Mutating a minibinder against a cyclic nucleotide-binding domain-containing protein

The target is a cyclic nucleotide-binding domain-containing protein from unclassified Elusimicrobiota, or possibly one domain of it: MQLEDQDIAWAKSAIQKTEFFALCTEDEMELLINGMGKESYRPGSTVLFQGEISSKLLLVQSGSVSIWARQGKDRMKLAELGPGSYFGEISLLTPRAATATVKAEAETEIISLPGEVVAALIKKRPVLESALKKKIEERLASRQKAIDNRE

The starting binder has 80 residues: NELLLNLQDIKEFGRRSLGVKDPKEKKAFYLSYADDRIEFYEDRSPEAYEKMKEIREKLESGEMTSEEAYQEIYDIARSQ

Predicted starting complex, target first:
Amino acid sequence: MQLEDQDIAWAKSAIQKTEFFALCTEDEMELLINGMGKESYRPGSTVLFQGEISSKLLLVQSGSVSIWARQGKDRMKLAELGPGSYFGEISLLTPRAATATVKAEAETEIISLPGEVVAALIKKRPVLESALKKKIEERLASRQKAIDNRE
Amino acid sequence: NELLLNLQDIKEFGRRSLGVKDPKEKKAFYLSYADDRIEFYEDRSPEAYEKMKEIREKLESGEMTSEEAYQEIYDIARSQ
């Protein structure tokens, strides 16, 4: 996927607004930008499959995505995310399979950041690492609560 | 349009499955996807629905490998 100057500008702005990257240096920003990618999705397309091994942090540039968790035959909508939102963070600090399927709800543009670079940046800063761990715990707990309500 | 999207989804799933190296995790990945395709076909194609259920059972029991399941899943969609 080809990146344009406007995609780079958007990504820098979005990264600076994301709480995990507020203290990102210019050198660190360059590392993220050098590894970033862009992909377009038609409505109904799968952006991330539950169970896949993901090494990227994903940002919604435009459009929207829906988050679905499957437990056996049962599947549940957990959230819908619009421009500026991110996902894929659960796998950043500890390798693990994606815990949810992400589908495009509209024509959607996704910016990807290299997960190993993101994780390295966050691990340098204990306050940011703690914030990410808390966010991951919150999202996992929300998913568990949704599963429990199915009983 | 819906057929094209289904085939593209299956091809992308197959591509991503190559990144799942642990056999136990890969089997779980395929089982989850088979359940998605069963749901997809339930109100669209009784024939595909039944075929997908058969694939799911064989995959779960170990009678069919993940690689064999991919080919079967793709063939079902292509026949639609």

The site comprises a target loop running from R42 to I53, the strand residues E39, Y41, R70, R75 and K103, and G72 in another loop. The binder's first two helices surround target F49 with D9, E12, F13, R16, F29 and Y33. Further along helix 2, binder D36 and E39 form salt bridges with the target's basic residues.

Nothing here is measured: all structures and outcomes come from a structure prediction model. Mutations always refer to the binder, and each mutant is compared with its parent, the best design up to that point.

What happens when E25I and F29L are made in helix 2?

Prediction: The mutant scores far below the starting design. Binder F29 lies against target F49, Q50, G51 and E52, whereas leucine reaches only G51, and the new isoleucine merely grazes target I53. The broad ring probably covers this loop better than a smaller, branched side chain.

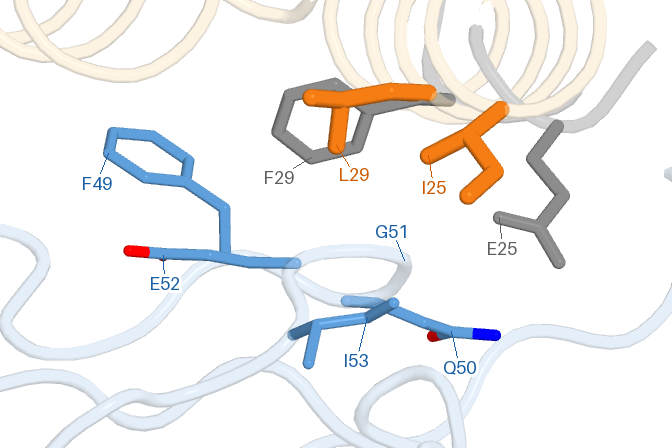
F29L and E25I beside target F49 to I53, with old side chains gray, new ones orange and target residues blue. The close-ups each come from a single predicted structure, whose polar contacts are dashed; the text counts only contacts that most of the models share.

How does F13D fare together with F29Y?

Prediction: The calculation strongly disfavors the pair and finds no reliable binding position. Both original rings touch target F49. A charge beside that hydrophobic residue may be costly, as may an added hydroxyl against the loop.

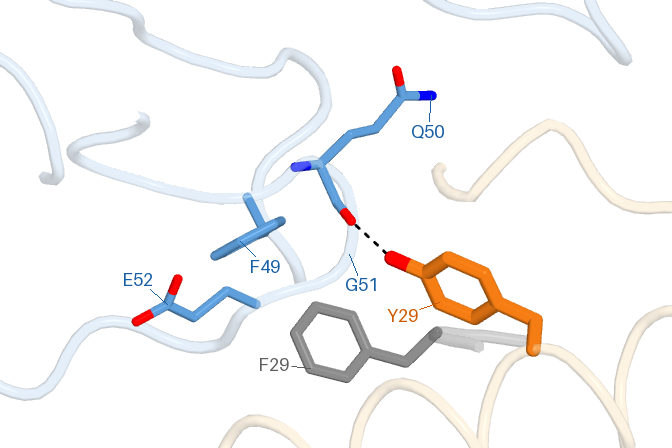
F29Y beside target F49, Q50, G51 and E52.

What is the effect of E12R, F13W and S32F?

Prediction: This mutant scores above the parent and replaces it. Binder R12 keeps the contact with target F49, reaches target Y41 and forms a salt bridge with target E39, which glutamate cannot do. Tryptophan stays on target F49, while position 32 trades a faint touch on target R70 for packing against target Q50 and G51. Charge pairing plausibly helps, but no mutation is tested alone.

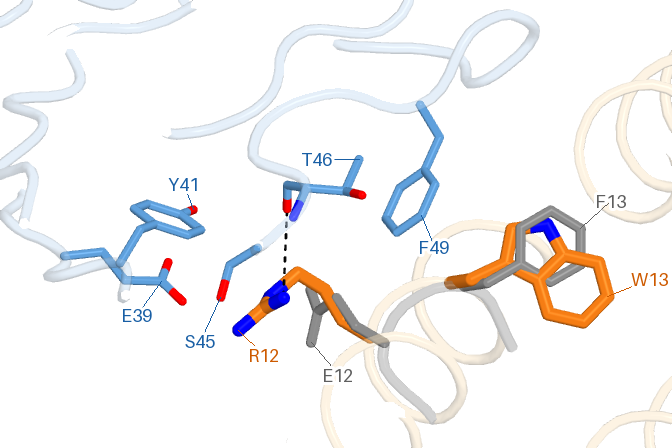
E12R and F13W near target E39, Y41 and F49.

How do F32Y, D36N and R37L affect the new parent?

Prediction: They are predicted to be very damaging, and the binder's placement becomes uncertain. Leucine removes a positive charge near target K103, but neutral asparagine cannot keep binder D36's salt bridges to target R70 and K103. That loss may outweigh any relief, and tyrosine's part is unknown.

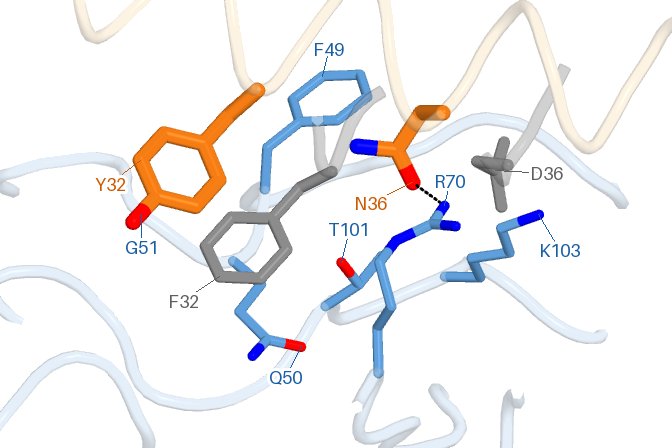
F32Y and D36N near target Q50, G51, R70 and K103.

What follows from R12H, F29L and Y33T?

Prediction: The result is far inferior by the score, with no dependable model of the complex. All three positions border target F49 and all become smaller, which probably opens up the packing around it.

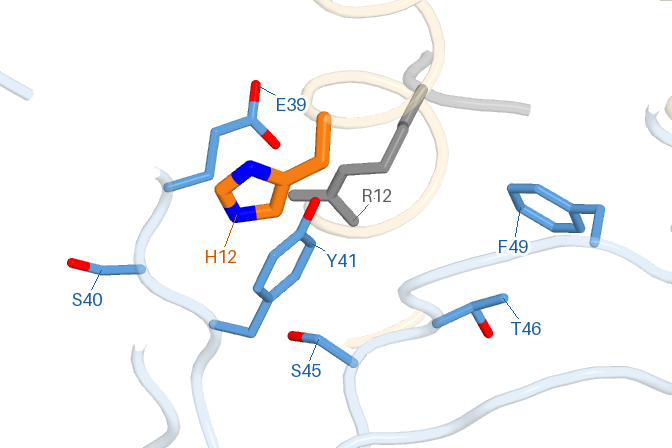
R12H beside target E39, Y41 and F49.

Where does a mutant with R12Y, R16S and F29R stand?

Prediction: It scores far below the parent and cannot be placed reliably. The parent's arginines pair with target E39 and E52, and neither tyrosine nor serine supplies that charge. The ring at binder position 29 also goes, so several causes are possible.

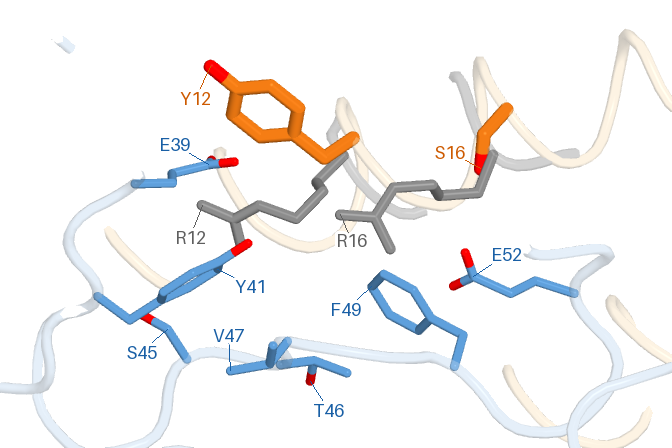
R12Y and R16S, overlaid on the parent's pose, near target E39, Y41, F49 and E52.

What do the charge reversals R16E and E25K do?

Prediction: They are predicted to be very harmful, leaving the docking unresolved. Binder R16 donates a hydrogen bond to the backbone of target V47 and pairs with target E52, which glutamate would be expected to repel. Binder E25 only brushes target I53, making it the less likely cause.

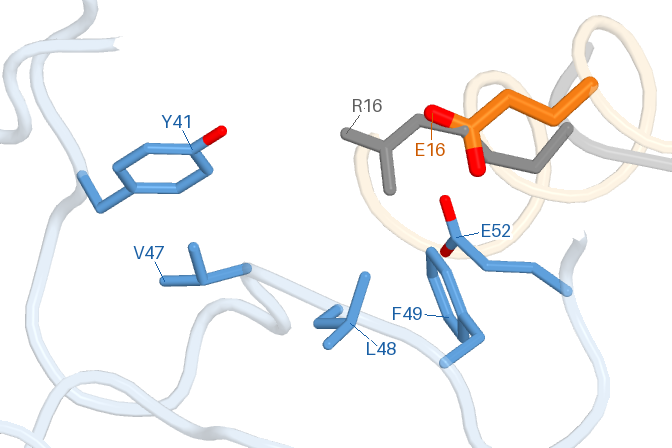
R16E, overlaid on the parent's pose, near target V47, F49 and E52.

How does the calculation treat Y33V with R56N?

Prediction: It disfavors them heavily and yields no trustworthy arrangement. Binder Y33 rests against target F49, and valine may be too short to substitute. Binder R56, in helix 3, makes no steady target contact, though it could matter to the fold.

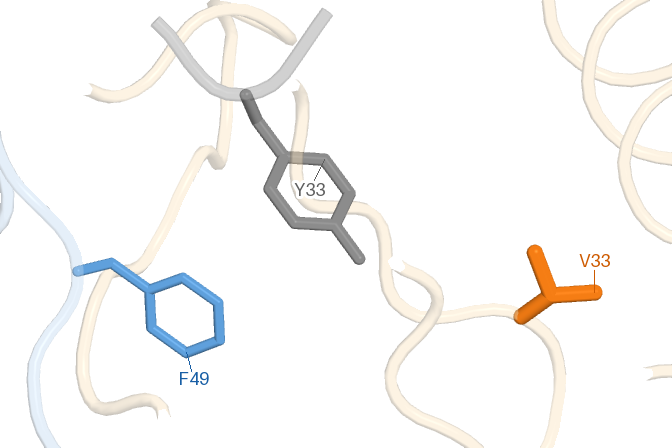
Y33V, overlaid on the parent's pose, beside target F49.

What comes of E25M, F32Q and E39Y?

Prediction: By the score, the mutant is much inferior. Glutamine hydrogen bonds to target Q50 but leaves target G51, and methionine only skims target I53 and A97. Tyrosine still leans on target R75 but gives up the salt bridges to target R70 and R75. That may be the main cost, even though binder D36 picks up a bridge to target R75.

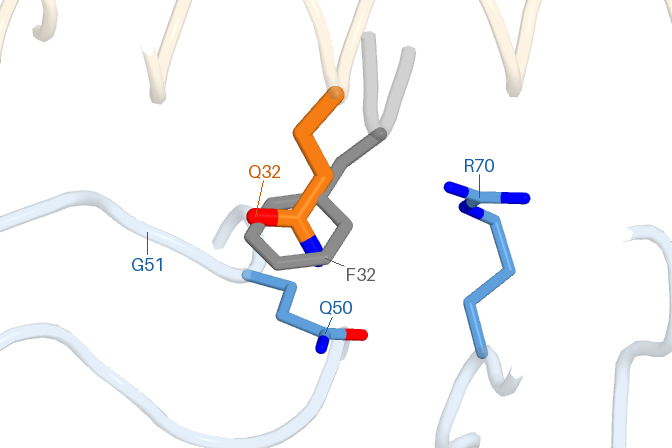
F32Q beside target Q50, G51 and R70.

How do W13F and F32T compare with the parent?

Prediction: The calculation favors this mutant, which becomes the parent and retains R12. The restored binder F13 contacts target F49 just as tryptophan does. Threonine keeps target Q50 but lets go of target G51, and binder D9 gains packing against target T46. The larger rings appear unnecessary, though the contacts do not clearly explain the gain.

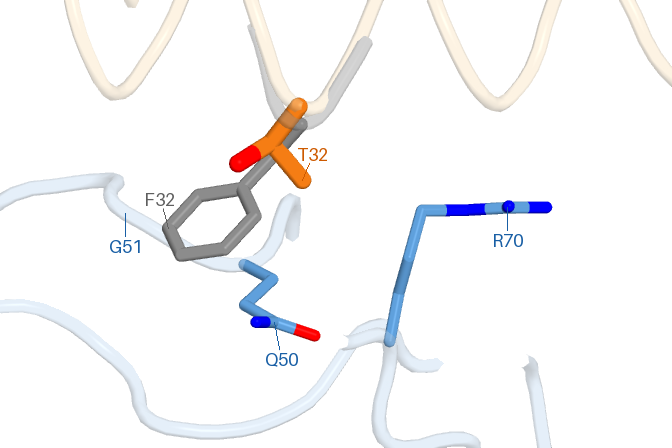
F32T beside target Q50, G51 and R70.

What happens with R16V and D35Q?

Prediction: The pair scores far below the new parent. Valine still touches target F49 and E52, but forms neither the salt bridge nor the hydrogen bond to the target V47 backbone. Position 35 moves from target R70 and G72 to target K73, D74 and R75. Packing alone seems insufficient at binder position 16.

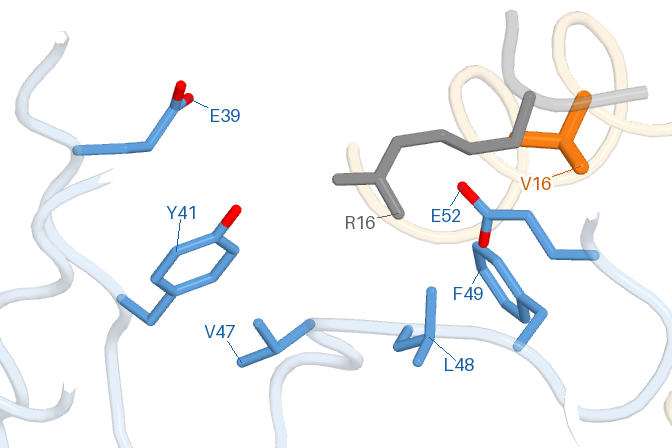
R16V near target V47, F49 and E52.

What is expected of D9F and R16Q, both in helix 1?

Prediction: They are predicted to be highly damaging, and no clear binding mode emerges. Binder D9 hydrogen bonds to the side chain and backbone of target T46, which phenylalanine's ring cannot do. Glutamine lacks the charge to pair with target E52. Either loss could be responsible.

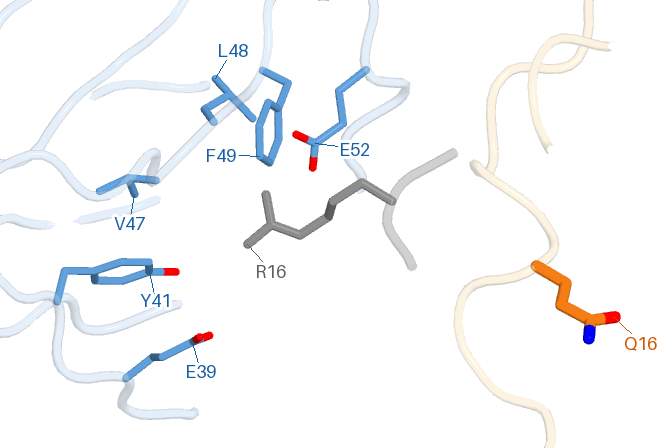
R16Q, overlaid on the parent's pose, near target V47, F49 and E52.

How do the two tyrosines of F29Y and E39Y fare?

Prediction: The mutant is strongly disfavored, with its position on the target in doubt. One mutation removes the acid facing target R70 and R75. The other adds a hydroxyl where the loop may leave little room, but its effect is again not isolated.

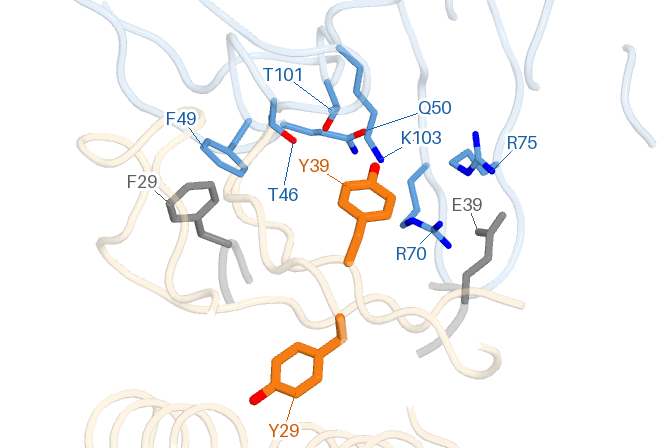
F29Y and E39Y, overlaid on the parent's pose, near target F49, Q50, R70 and R75.

What results from Q8W, D9L and F29L?

Prediction: This combination scores far below the parent, without a credible docked structure. Binder Q8 hardly reaches target R42, so the likelier costs are the hydrogen bonds to target T46 and the aromatic cover over the loop.

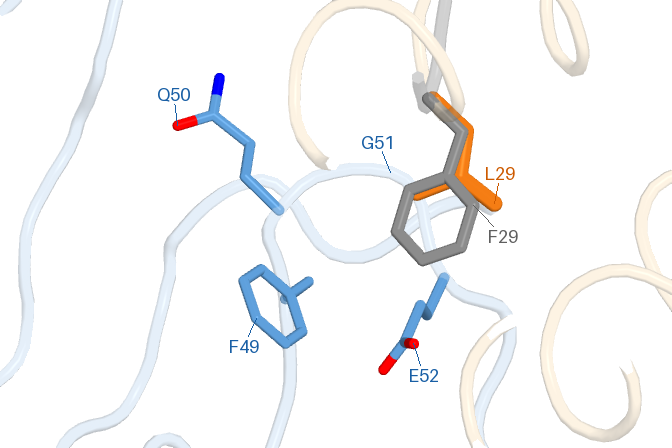
F29L beside target F49, Q50, G51 and E52.

How does the design respond to R16K, F29Q and D36W?

Prediction: The set is predicted to be very harmful. Lysine keeps the salt bridge to target E52 but loses the bond to the target V47 backbone, suggesting that arginine offers more than charge. Glutamine hydrogen bonds to target G51 but loses the ring's other contacts. Tryptophan spreads over target W68, R70, R75, T101 and K103 at the expense of aspartate's salt bridges, and this wider packing does not rescue the mutant.

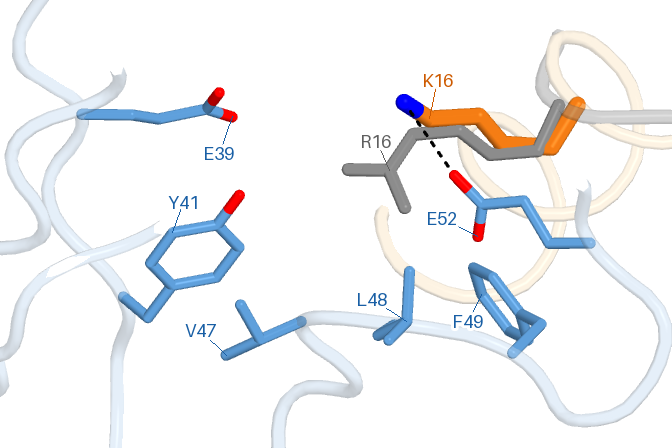
R16K near target V47, F49 and E52.

What do Q8E, F29E and E39Q do together?

Prediction: They leave the design far inferior by the score, and the complex poorly defined. Glutamate at binder position 29 would put an acid near target E52, while glutamine at 39 neutralizes a partner of target R70 and R75. Both probably worsen the charge match.

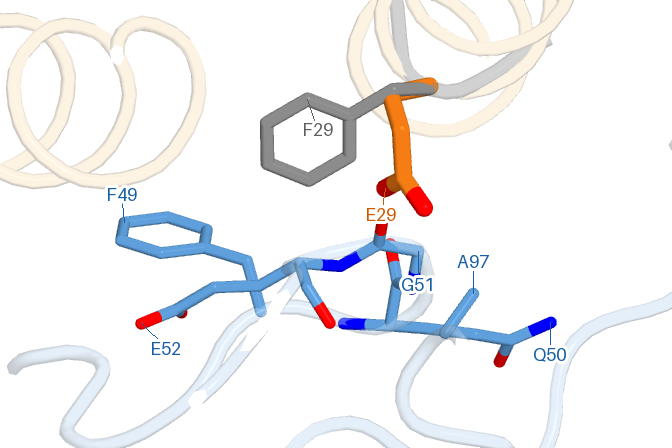
F29E, overlaid on the parent's pose, near target F49 to E52 and A97.

Where do Q8L and R12P leave the design?

Prediction: It scores far below the parent, with no settled orientation. Proline removes the charge that pairs with target E39 and, lacking a backbone NH, may also distort helix 1.

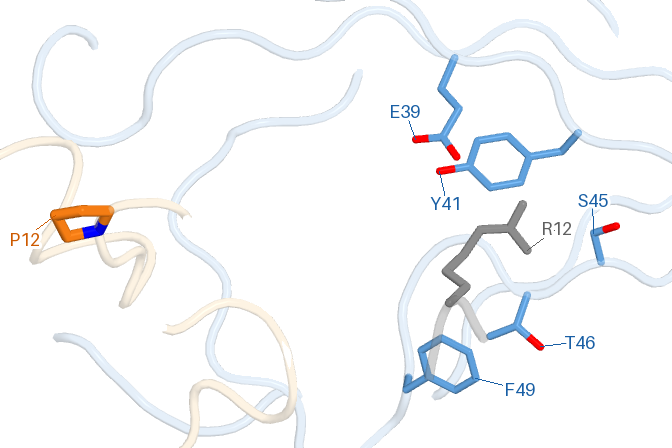
R12P, overlaid on the parent's pose, near target E39, Y41 and F49.

What is the effect of D9E, D35A and R37P?

Prediction: The calculation strongly disfavors them and cannot seat the binder with confidence. Glutamate may be too long for the bonds to target T46, and alanine offers less to target R70 and G72. Proline removes a like charge near target K103 but risks breaking helix 2.

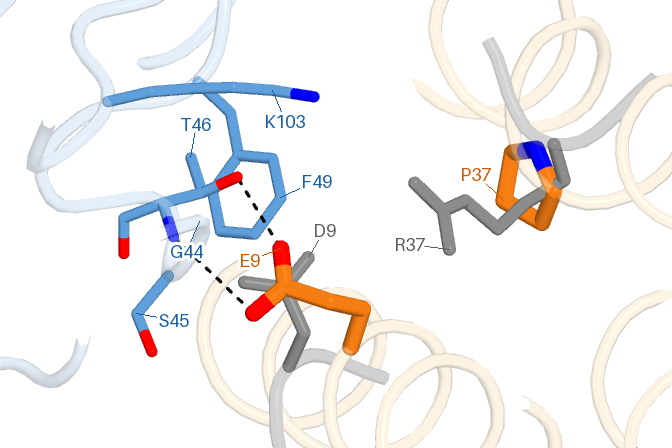
D9E and R37P near target T46, F49 and K103.

The best design overall is the mutant made with W13F and F32T: NELLLNLQDIKRFGRRSLGVKDPKEKKAFYLTYADDRIEFYEDRSPEAYEKMKEIREKLESGEMTSEEAYQEIYDIARSQ

It differs from the start only by E12R and S32T, scores far above it, and has a confidently predicted interface.

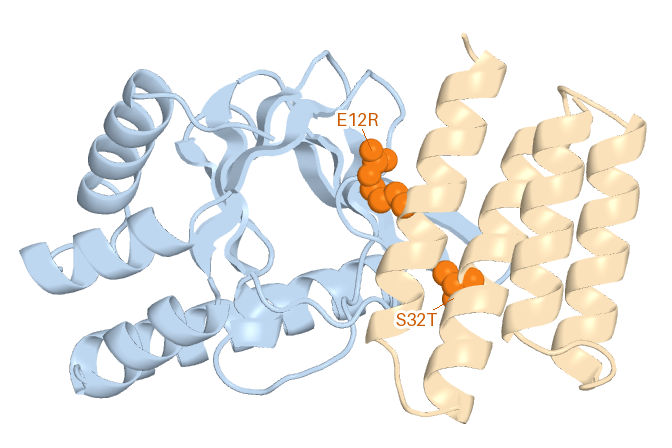
The final complex, with the target pale blue, the binder pale orange and side chains that differ from the start as orange spheres.

The predictions favor a binder that surrounds target F49 with aromatic side chains at positions 13, 29 and 33, with phenylalanine at 29 stretching along the loop. Around these they favor aspartate at 9 for target T46, arginine at 12 for target E39 and Y41, and arginine at 16 for target V47 and E52. A small threonine suffices at binder position 32, while acids at 36 and 39 complement target R70, R75 and K103.

The calculation disfavors mutants that replace binder R16 or F29, give up the hydrogen bonds or salt bridges above, or put proline in either contact helix. Because every mutant combines mutations, these preferences for single positions remain inferences.